# Shaping a nanobody against signal-transducing adaptor protein 1-like

The starting design is a nanobody of 116 residues, modelled against a mostly helical face of signal-transducing adaptor protein 1-like from cartilaginous fishes. All structures and binding effects here are computed rather than measured.

Target sequence: MTANRTKLRQIFKKREMITSLPLYYEGFLWKKGALDKSFQRYWSELRGCVIFFYSDEKDGMYTEKLNLQSLVPLDDNGRESRSVLFTLQLEQEEIQLKAESTETKIEWQGYIAVVSQV

Starting binder: QVQLVESGGGLVRTGGSLRLSCAASGSGSGIVVVKWYRQAPGLQREWIATIAPGDLSAYASSVEGRFTGSRENEETVYLYLNNLEPEDTAVYYCEVFLLRENRNYWGQGTQVTVSS

Computed backbone of the complex, before any changes:
């Protein structure tokens, strides 16, 4: 009883903290991490230096997050103009992403590049 | 106070070239993403190019291969218009996102007129 109420309060406070971060870009991303069998669609929000991935609208909490300060450089990433696919490299994991369009792919990549370099 | 200015338009003959520029001043941060649009008389505004850091770009099919965007620096970006055709006649606009301001800004537009 008490532990359950405390957990709910912490979830609410965490959600308020996240939504107070500056929102730089948002939209759908289809994501496939190293251990995933297929792409999964997420409502995705780039806030501060983090992308928050939401798959369940019911409780409004992110399912995964990606700290963009942990990215490492990747040669020849997503330069094909007709593909919505692009890749983010962590030290030990490659994350494949699909944007809604080639236009939004370029926007995602641009914002990611700026926030990950500082 | 942020001020965004497009320039470089003018009158050219079919097959000619122009360089448009989009310059931001008064910002505490540089340009992140630039989107170029154009609006011909009596038509809706049309997206034509997006330019992002790292030499990333995307183009509408109507201009791909003829138009090229580049970043001069954090305050100025260019759009090179080559092999211009009368159908390219329009007012050209840039929309930029500035990180510190956390918002988009539009310029007033620059006229491009292509004569036969």
């Amino acid at each position: 009883m008490t532990a359950n109420r405390t957990k709910l309060r912490q979830i609410f406070k965490k959600r308020e903290m996240i939504t107070s971060l500056p929102l730089y870009y948002e939209g759908f991303l289809w994501k496939k991490g190293a251990l995933d069998k297929s792409f999964q669609r997420y409502w995705s929000e780039l806030r501060g230096c983090v992308i928050f991935f939401y798959s369940d609208e019911k409780d409004g909490m992110y399912t995964e997050k990606l700290n963009l300060q942990s990215l490492v450089p990747l040669d020849d990433n997503g330069r094909e103009s007709r593909s919505v696919l692009f890749t983010l490299q962590l030290e030990q994991e490659e994350i494949q992403l699909k944007a809604e369009s080639t236009e939004t792919k370029i926007e995602w990549q641009g914002y990611i590049a700026v926030v990950s370099q500082v | 106070q942020v001020q965004l200015v497009e320039s470089g338009g003018g009158l050219v003959r079919t097959g000619g070239s122009l360089r448009l520029s989009c310059a931001a001043s008064g910002s505490g941060s540089g340009i992140v993403v630039v989107k170029w649009y154009r609006q011909a008389p009596g038509l809706q505004r049309e997206w034509i190019a997006t330019i992002a850091p790292g030499d990333l770009s995307a183009y509408a099919s109507s201009v791909e291969g003829r138009f090229t965007g580049s970043r001069e620096n954090e305050e100025t970006v260019y759009l090179y218009l080559n092999n211009l055709e009368p159908e390219d006649t329009a007012v050209y606009y840039c929309e930029v996102f500035l990180l510190r301001e956390n918002r988009n800004y539009w310029g007033q537009g620059t006229q491009v007129t292509v004569s036969s």

Numbering runs sequentially along each chain, not by an antibody scheme. In CDR1, binder V32 and V33 lie against target Y111, while K35 forms salt bridges with target E103 and E107. In CDR2, A52 and L56 cover target I106, and in CDR3, F97, L99 and N102 gather around target Y24. Framework W47 hydrogen-bonds to target E103, and framework E64 pairs with target R82.

Each trial mutates the parent, meaning the best binder so far.

## Trial 1: A52R

Against the target, the A52R form is predicted to perform worse than the parent. Alanine lays only a methyl group against target I106, so a long, charged arginine may fit poorly there. The variant has no reliable pose to confirm this.

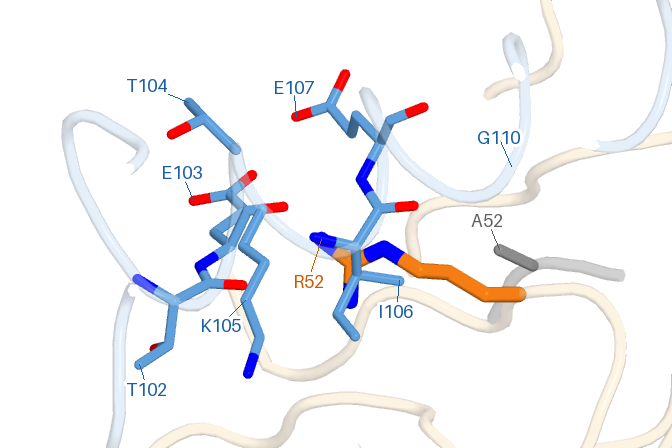
A52R overlaid on the parent's pose near target E103, I106 and E107, with the old side chain gray, the new one orange and target residues blue. Dashes in these pictures mark polar contacts in a single prediction; some don't hold up in repeat predictions, and the text doesn't count them.

## Trial 2: D55E, F97Y, N102L

This variant is also computed to perform worse than the parent. Binder F97 lies against target Y24 and Y111, N102 meets target Y24, and D55 has no lasting partner. The replacements cannot be placed with confidence, and no single mutation can be blamed.

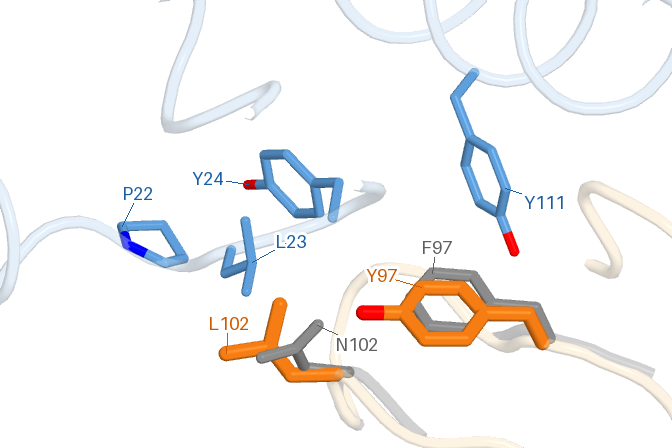
N102L and F97Y beside target P22, L23, Y24 and Y111.

## Trial 3: G30N, D55N, F97Y

Swapping in these residues is expected to weaken binding. Of the original residues, only F97 touches the target steadily. No dependable pose emerges, but F97Y is shared with trial 2, hinting that a hydroxyl is unwelcome in this aromatic cluster.

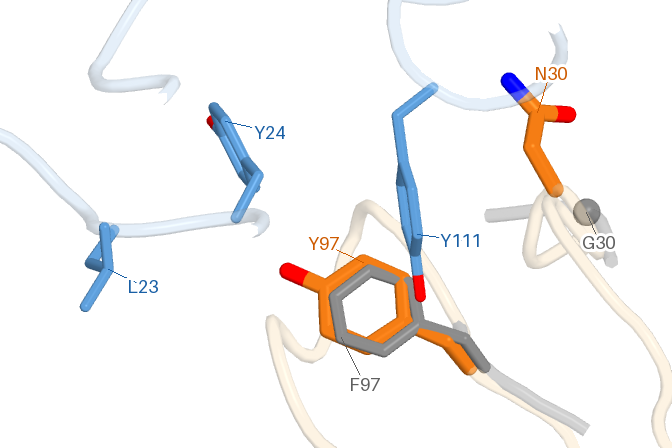
F97Y and G30N with target L23, Y24 and Y111.

## Trial 4: V32A, G54Q, L56F

In this variant, predicted recognition of the target improves. The smaller A32 still meets target Y111 and V114. Q54 makes a backbone hydrogen bond with target R79, which glycine only grazes, and F56 keeps leucine's contacts with target I106 and Q109 while adding R79. Elsewhere, binder L99 gains target V114 and binder A52 eases off target I106.

The broad phenyl ring may cover this surface better, though its contribution is not isolated. All three mutations carry forward.

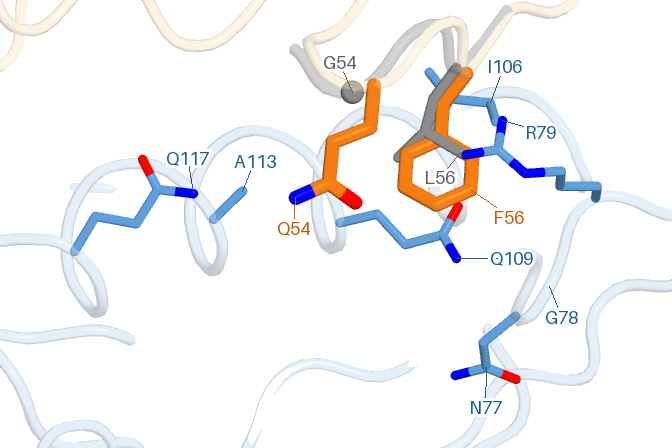
L56F and G54Q near target R79, I106 and Q109.

## Trial 5: G30V, I31M, A52E

Together, these mutations strongly disfavor binding in the model. In the parent, G30 has no steady partner, I31 brushes target V114, and A52 skims target I106 and G110. The new contacts are uncertain, but glutamate, like arginine earlier, may bring too much bulk and charge to a nonpolar spot.

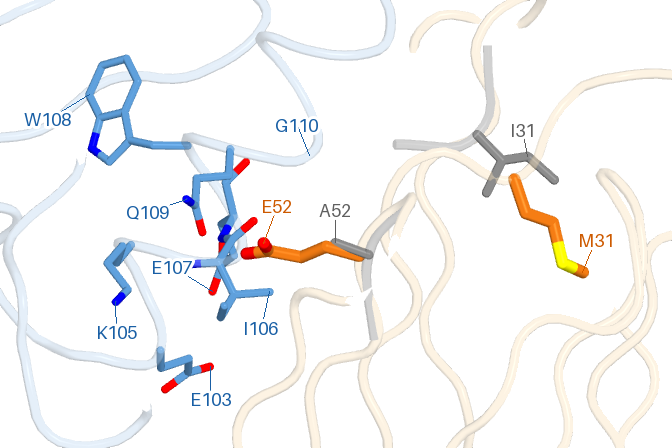
A52E and I31M overlaid on the parent's pose near target I106, E107 and G110.

## Trial 6: G28S, D55Y, N102R

This form is predicted to perform far worse than the parent. Binder G28 makes no lasting contact, D55 grazes target R79, and N102 only brushes target P22, L23 and Y24. These faint contacts do not explain the loss, and the variant has no trustworthy pose.

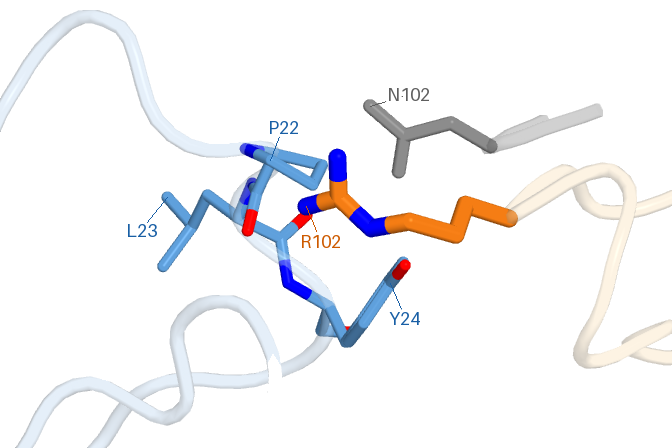
N102R overlaid on the parent's pose beside target P22, L23 and Y24.

## Trial 7: I31W, A32Y, F56Q

The modelled variant performs much worse than the parent and cannot be placed reliably. Large rings at binder positions 31 and 32 may crowd target V114, while glutamine gives up the ring that covers target R79, I106 and Q109. Either change could be costly.

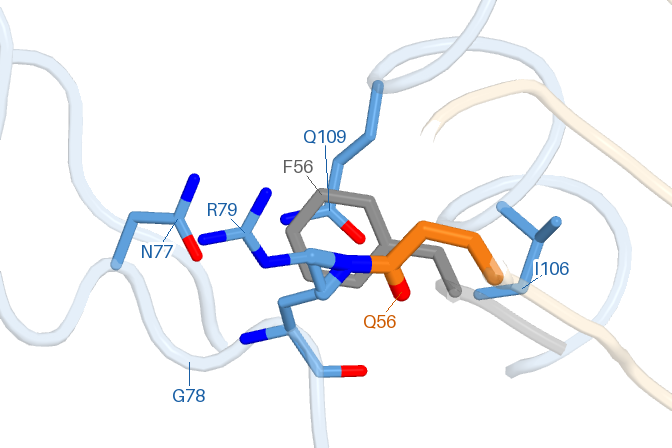
F56Q near target R79, I106 and Q109.

## Trial 8: V33L, D55Y, N102R

Swapping in these residues is predicted to give a far stronger binder, and the pose shifts. Where V33 meets target E107 and Y111, L33 covers target G110, Y111 and V114. Glycine leaves a hollow on a helix, which the longer leucine plausibly fills. Y55 gains a backbone hydrogen bond with target N77 and leans on target Q117, while R102 settles against target P22.

Binder W47 moves from target E103 to I106, and binder F56 reaches target G110. Target Y111 loses binder A32 but gains a hydrogen bond with binder N104.

Trial 6 carries the same D55Y and N102R, so the contrast points to V33L, although G28S may do harm there. This variant becomes the parent.

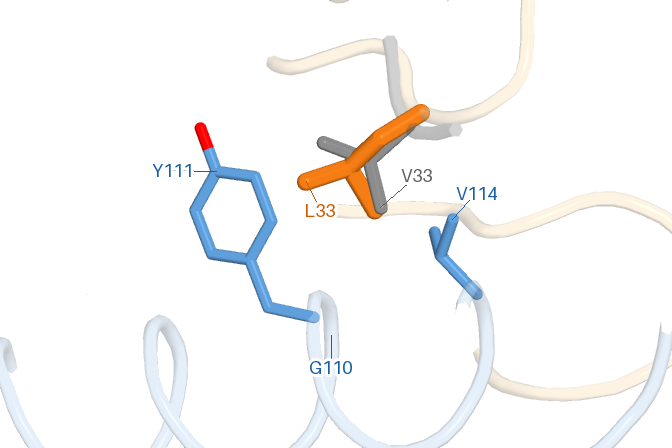
V33L against target G110, Y111 and V114, with the old binder overlaid on the new pose.

## Trial 9: K35F, F56S, F97N

Here computed recognition is far poorer than in the parent, with no credible pose. K35F removes the charge that pairs with target E107. Small polar groups replace the F56 ring on target I106, Q109 and G110 and the F97 ring on target Y24 and Y111, probably sacrificing buried surface.

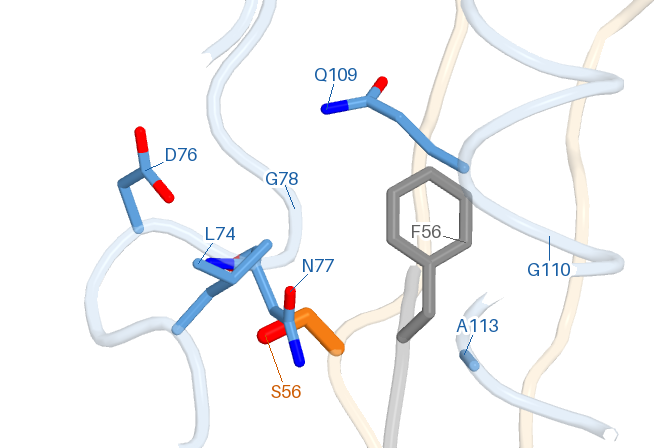
F56S overlaid on the parent's pose near target Q109, G110 and A113.

## Trial 10: S57I, Y59V, N104H

These mutations are predicted to disfavor binding. I57, like serine, only skims target R79, V59 loses a faint contact with target E80, and H104 keeps the hydrogen bond to target Y111. Binder P53 and L99 gain target V114 and Y24, respectively, but binder L33 and Y55 lose target Y111 and Q117. Those losses may outweigh the gains.

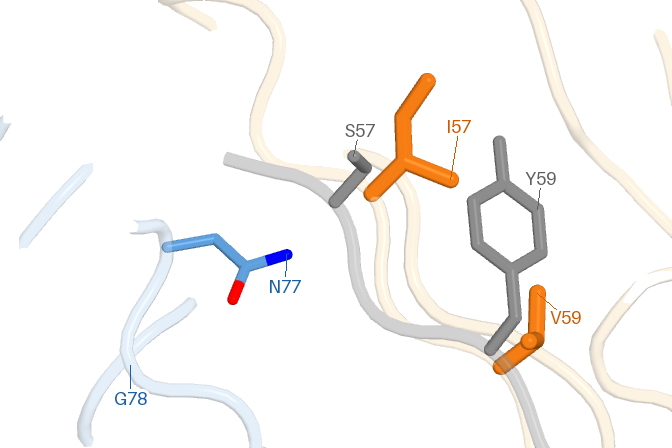
S57I and Y59V near target N77 and G78.

## Trial 11: G30P

The G30P form is computed to perform better than the parent. Neither glycine nor proline touches the target steadily, so the effect appears indirect: proline restricts the backbone and may hold CDR1 in a useful shape. Nearby, binder A32 gains a backbone hydrogen bond with target Q117. Binder Y55 trades its hydrogen bond with target N77 for contact with target S116. G30P carries forward.

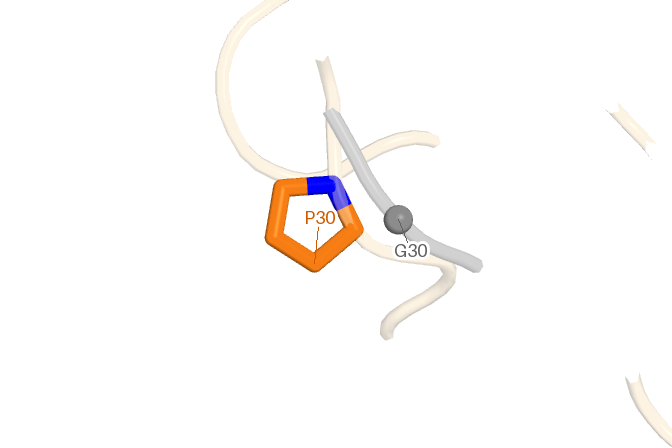
G30P, with no target residue near enough to draw.

## Trial 12: A58Y

The A58Y variant is predicted to perform far worse than the parent. Alanine sits directly against target I106, where there is probably no room for a ring, though the variant's own placement is uncertain.

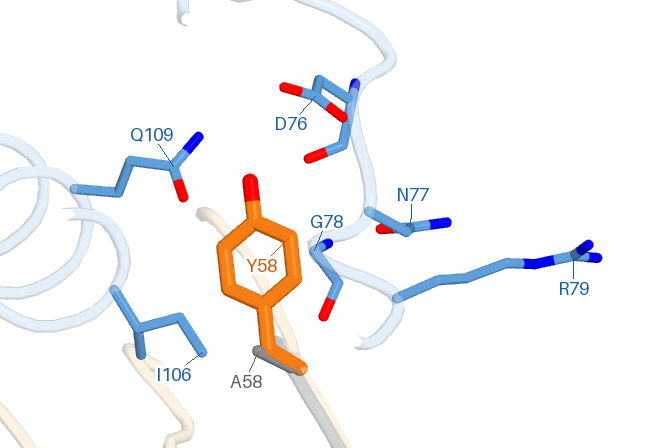
A58Y overlaid on the parent's pose near target R79, I106 and Q109.

## Trial 13: Y55N, Y59N, F97L

These swaps are expected to leave a much weaker binder, which adopts a different pose. N55 loses tyrosine's hold on target S116 and Q117. L97 merely brushes target Y111, whereas phenylalanine spans target Y24, Y111 and V114. Binder position 59 has no steady partner either way, making the other lost rings the likelier causes.

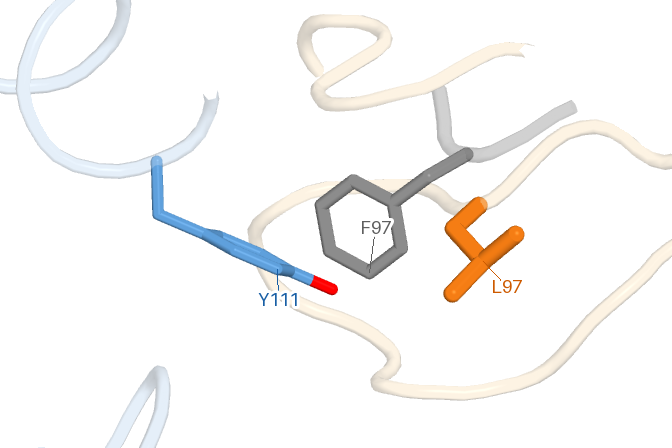
F97L beside target Y111, with the old binder overlaid on the new pose.

## Trial 14: L33D, T50K, Y55L

Predicted recognition is much poorer in this variant, and its pose is unresolved. Charges replace L33, on target G110, Y111 and V114, and T50, on target I106. Burying charge against such nonpolar surfaces is probably expensive. Y55L also removes the ring lying on target S116 and Q117.

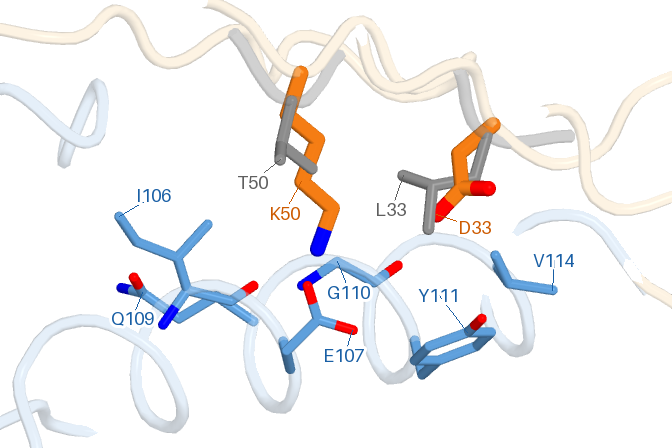
L33D and T50K overlaid on the parent's pose near target I106, G110, Y111 and V114.

## Trial 15: A58L

A58L strongly disfavors binding in the model. The binder takes a different pose, in which leucine loses alanine's contact with target I106 and finds no steady replacement. Together with A58Y, this suggests a size limit, since even a purely hydrophobic enlargement fares badly.

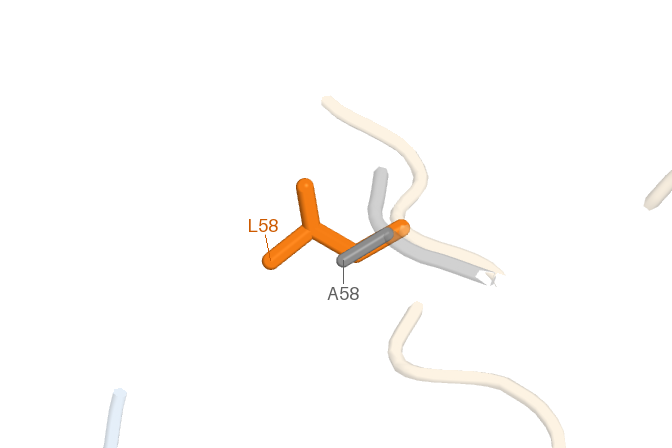
A58L with the old binder overlaid on the new pose and no target residue near enough to draw.

## Trial 16: F56L, F97L, R102Y

This form is computed to fare far worse than the parent and yields no convincing pose. Leucine keeps binder positions 56 and 97 hydrophobic but may cover the target helix less fully than a flat ring. R102Y also alters the residue facing target P22 and Y24, so the cause remains open.

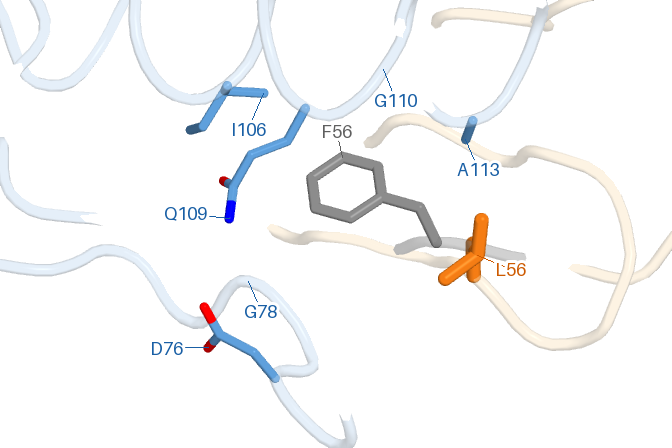
F56L overlaid on the parent's pose near target I106, Q109 and G110.

## Trial 17: F56R, Y59H, R102L

This variant is predicted to perform much worse than the parent. In a shifted pose, R56 forms a salt bridge with target D76 and keeps target Q109, but gives up target I106 and G110. H59, like tyrosine, has no steady partner, and L102 retains target Y24 without P22.

Binder L99 gains target V114, yet binder A32, L33 and W47 lose their respective links to target Q117, V114 and I106. A new salt bridge apparently cannot repay so much lost contact.

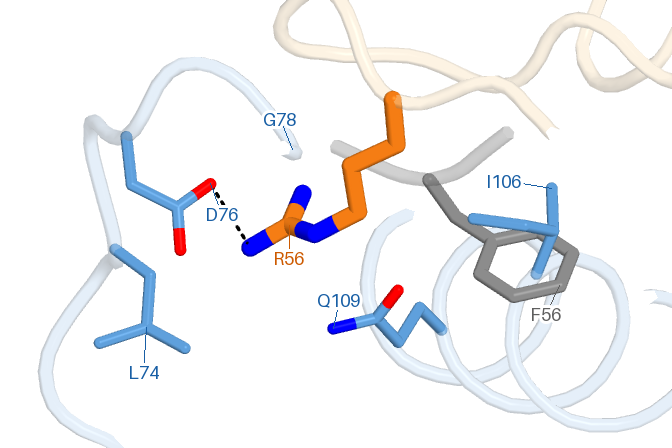
F56R near target D76, I106 and Q109, with the old binder overlaid on the new pose.

## Trial 18: Y55A, F56I, N104L

Swapping in these residues is expected to weaken binding greatly. With no reliable pose, only chemistry guides us. Alanine is probably too short for target S116 and Q117, isoleucine lacks the flat face of F56, and leucine's side chain cannot hydrogen-bond to target Y111.

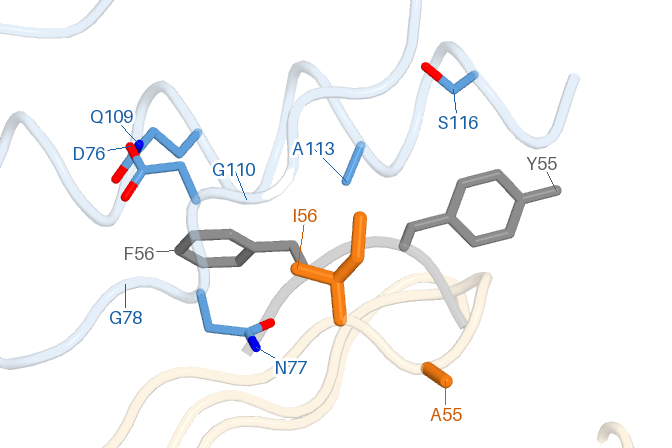
F56I and Y55A overlaid on the parent's pose near target Q109, G110 and S116.

## Trial 19: T50V, F56I, R102Y

Modelled recognition is far poorer than in the parent, and the new contacts are uncertain. T50V removes a hydroxyl beside target I106, R102Y removes a charge beside target P22 and Y24, and F56I puts a branched side chain in place of a ring. The lost ring is a plausible cause, but it is not isolated.

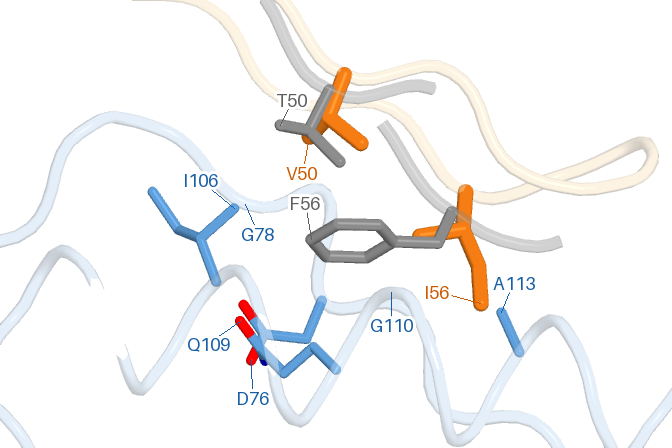
F56I and T50V overlaid on the parent's pose near target I106, Q109 and G110.

## The resulting design

The best design comes from trial 11 and is predicted to bind far better than the start. It carries G30P, V32A, V33L, G54Q, D55Y, L56F and N102R.

Final binder: QVQLVESGGGLVRTGGSLRLSCAASGSGSPIALVKWYRQAPGLQREWIATIAPQYFSAYASSVEGRFTGSRENEETVYLYLNNLEPEDTAVYYCEVFLLRERRNYWGQGTQVTVSS

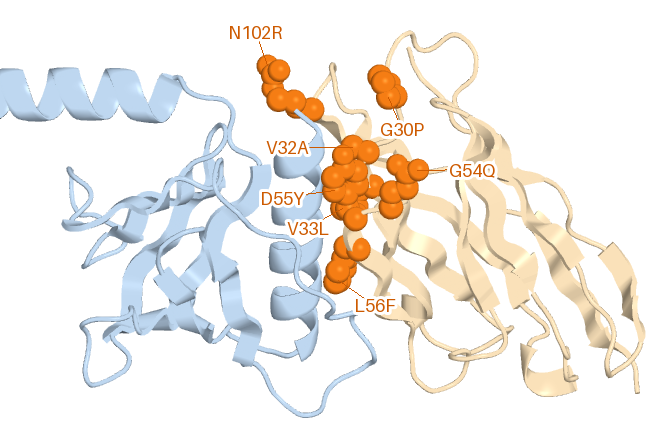
The final complex, with the target pale blue, the binder pale orange and side chains that differ from the start as orange spheres.

## What this target wants from a binder

The predictions favor close hydrophobic cover of the target helix. Binder L33 lies over target G110, Y111 and V114, while binder W47, T50, F56 and A58 surround target I106. Aromatic rings appear to suit binder position 55, on target S116 and Q117, position 56, on target Q109 and G110, and position 97, on target Y24, Y111 and V114. Every replacement of F56 or F97 fares worse, although always alongside other mutations.

Polar links border this core. Binder K35 and E64 form salt bridges with target E107 and R79, respectively, and binder N104 hydrogen-bonds to target Y111. Backbone hydrogen bonds join binder A32 to target Q117 and binder S57 to target G78. Binder R102 rests on target P22 and Y24, and proline at binder position 30 is favored without any steady contact.

The predictions argue most directly against enlarging binder A58 or putting arginine at binder position 52. Combined mutations also caution against charges facing the nonpolar helix surface, bulky rings at binder positions 31 and 32, and trading aromatic packing for a salt bridge at the edge of the interface.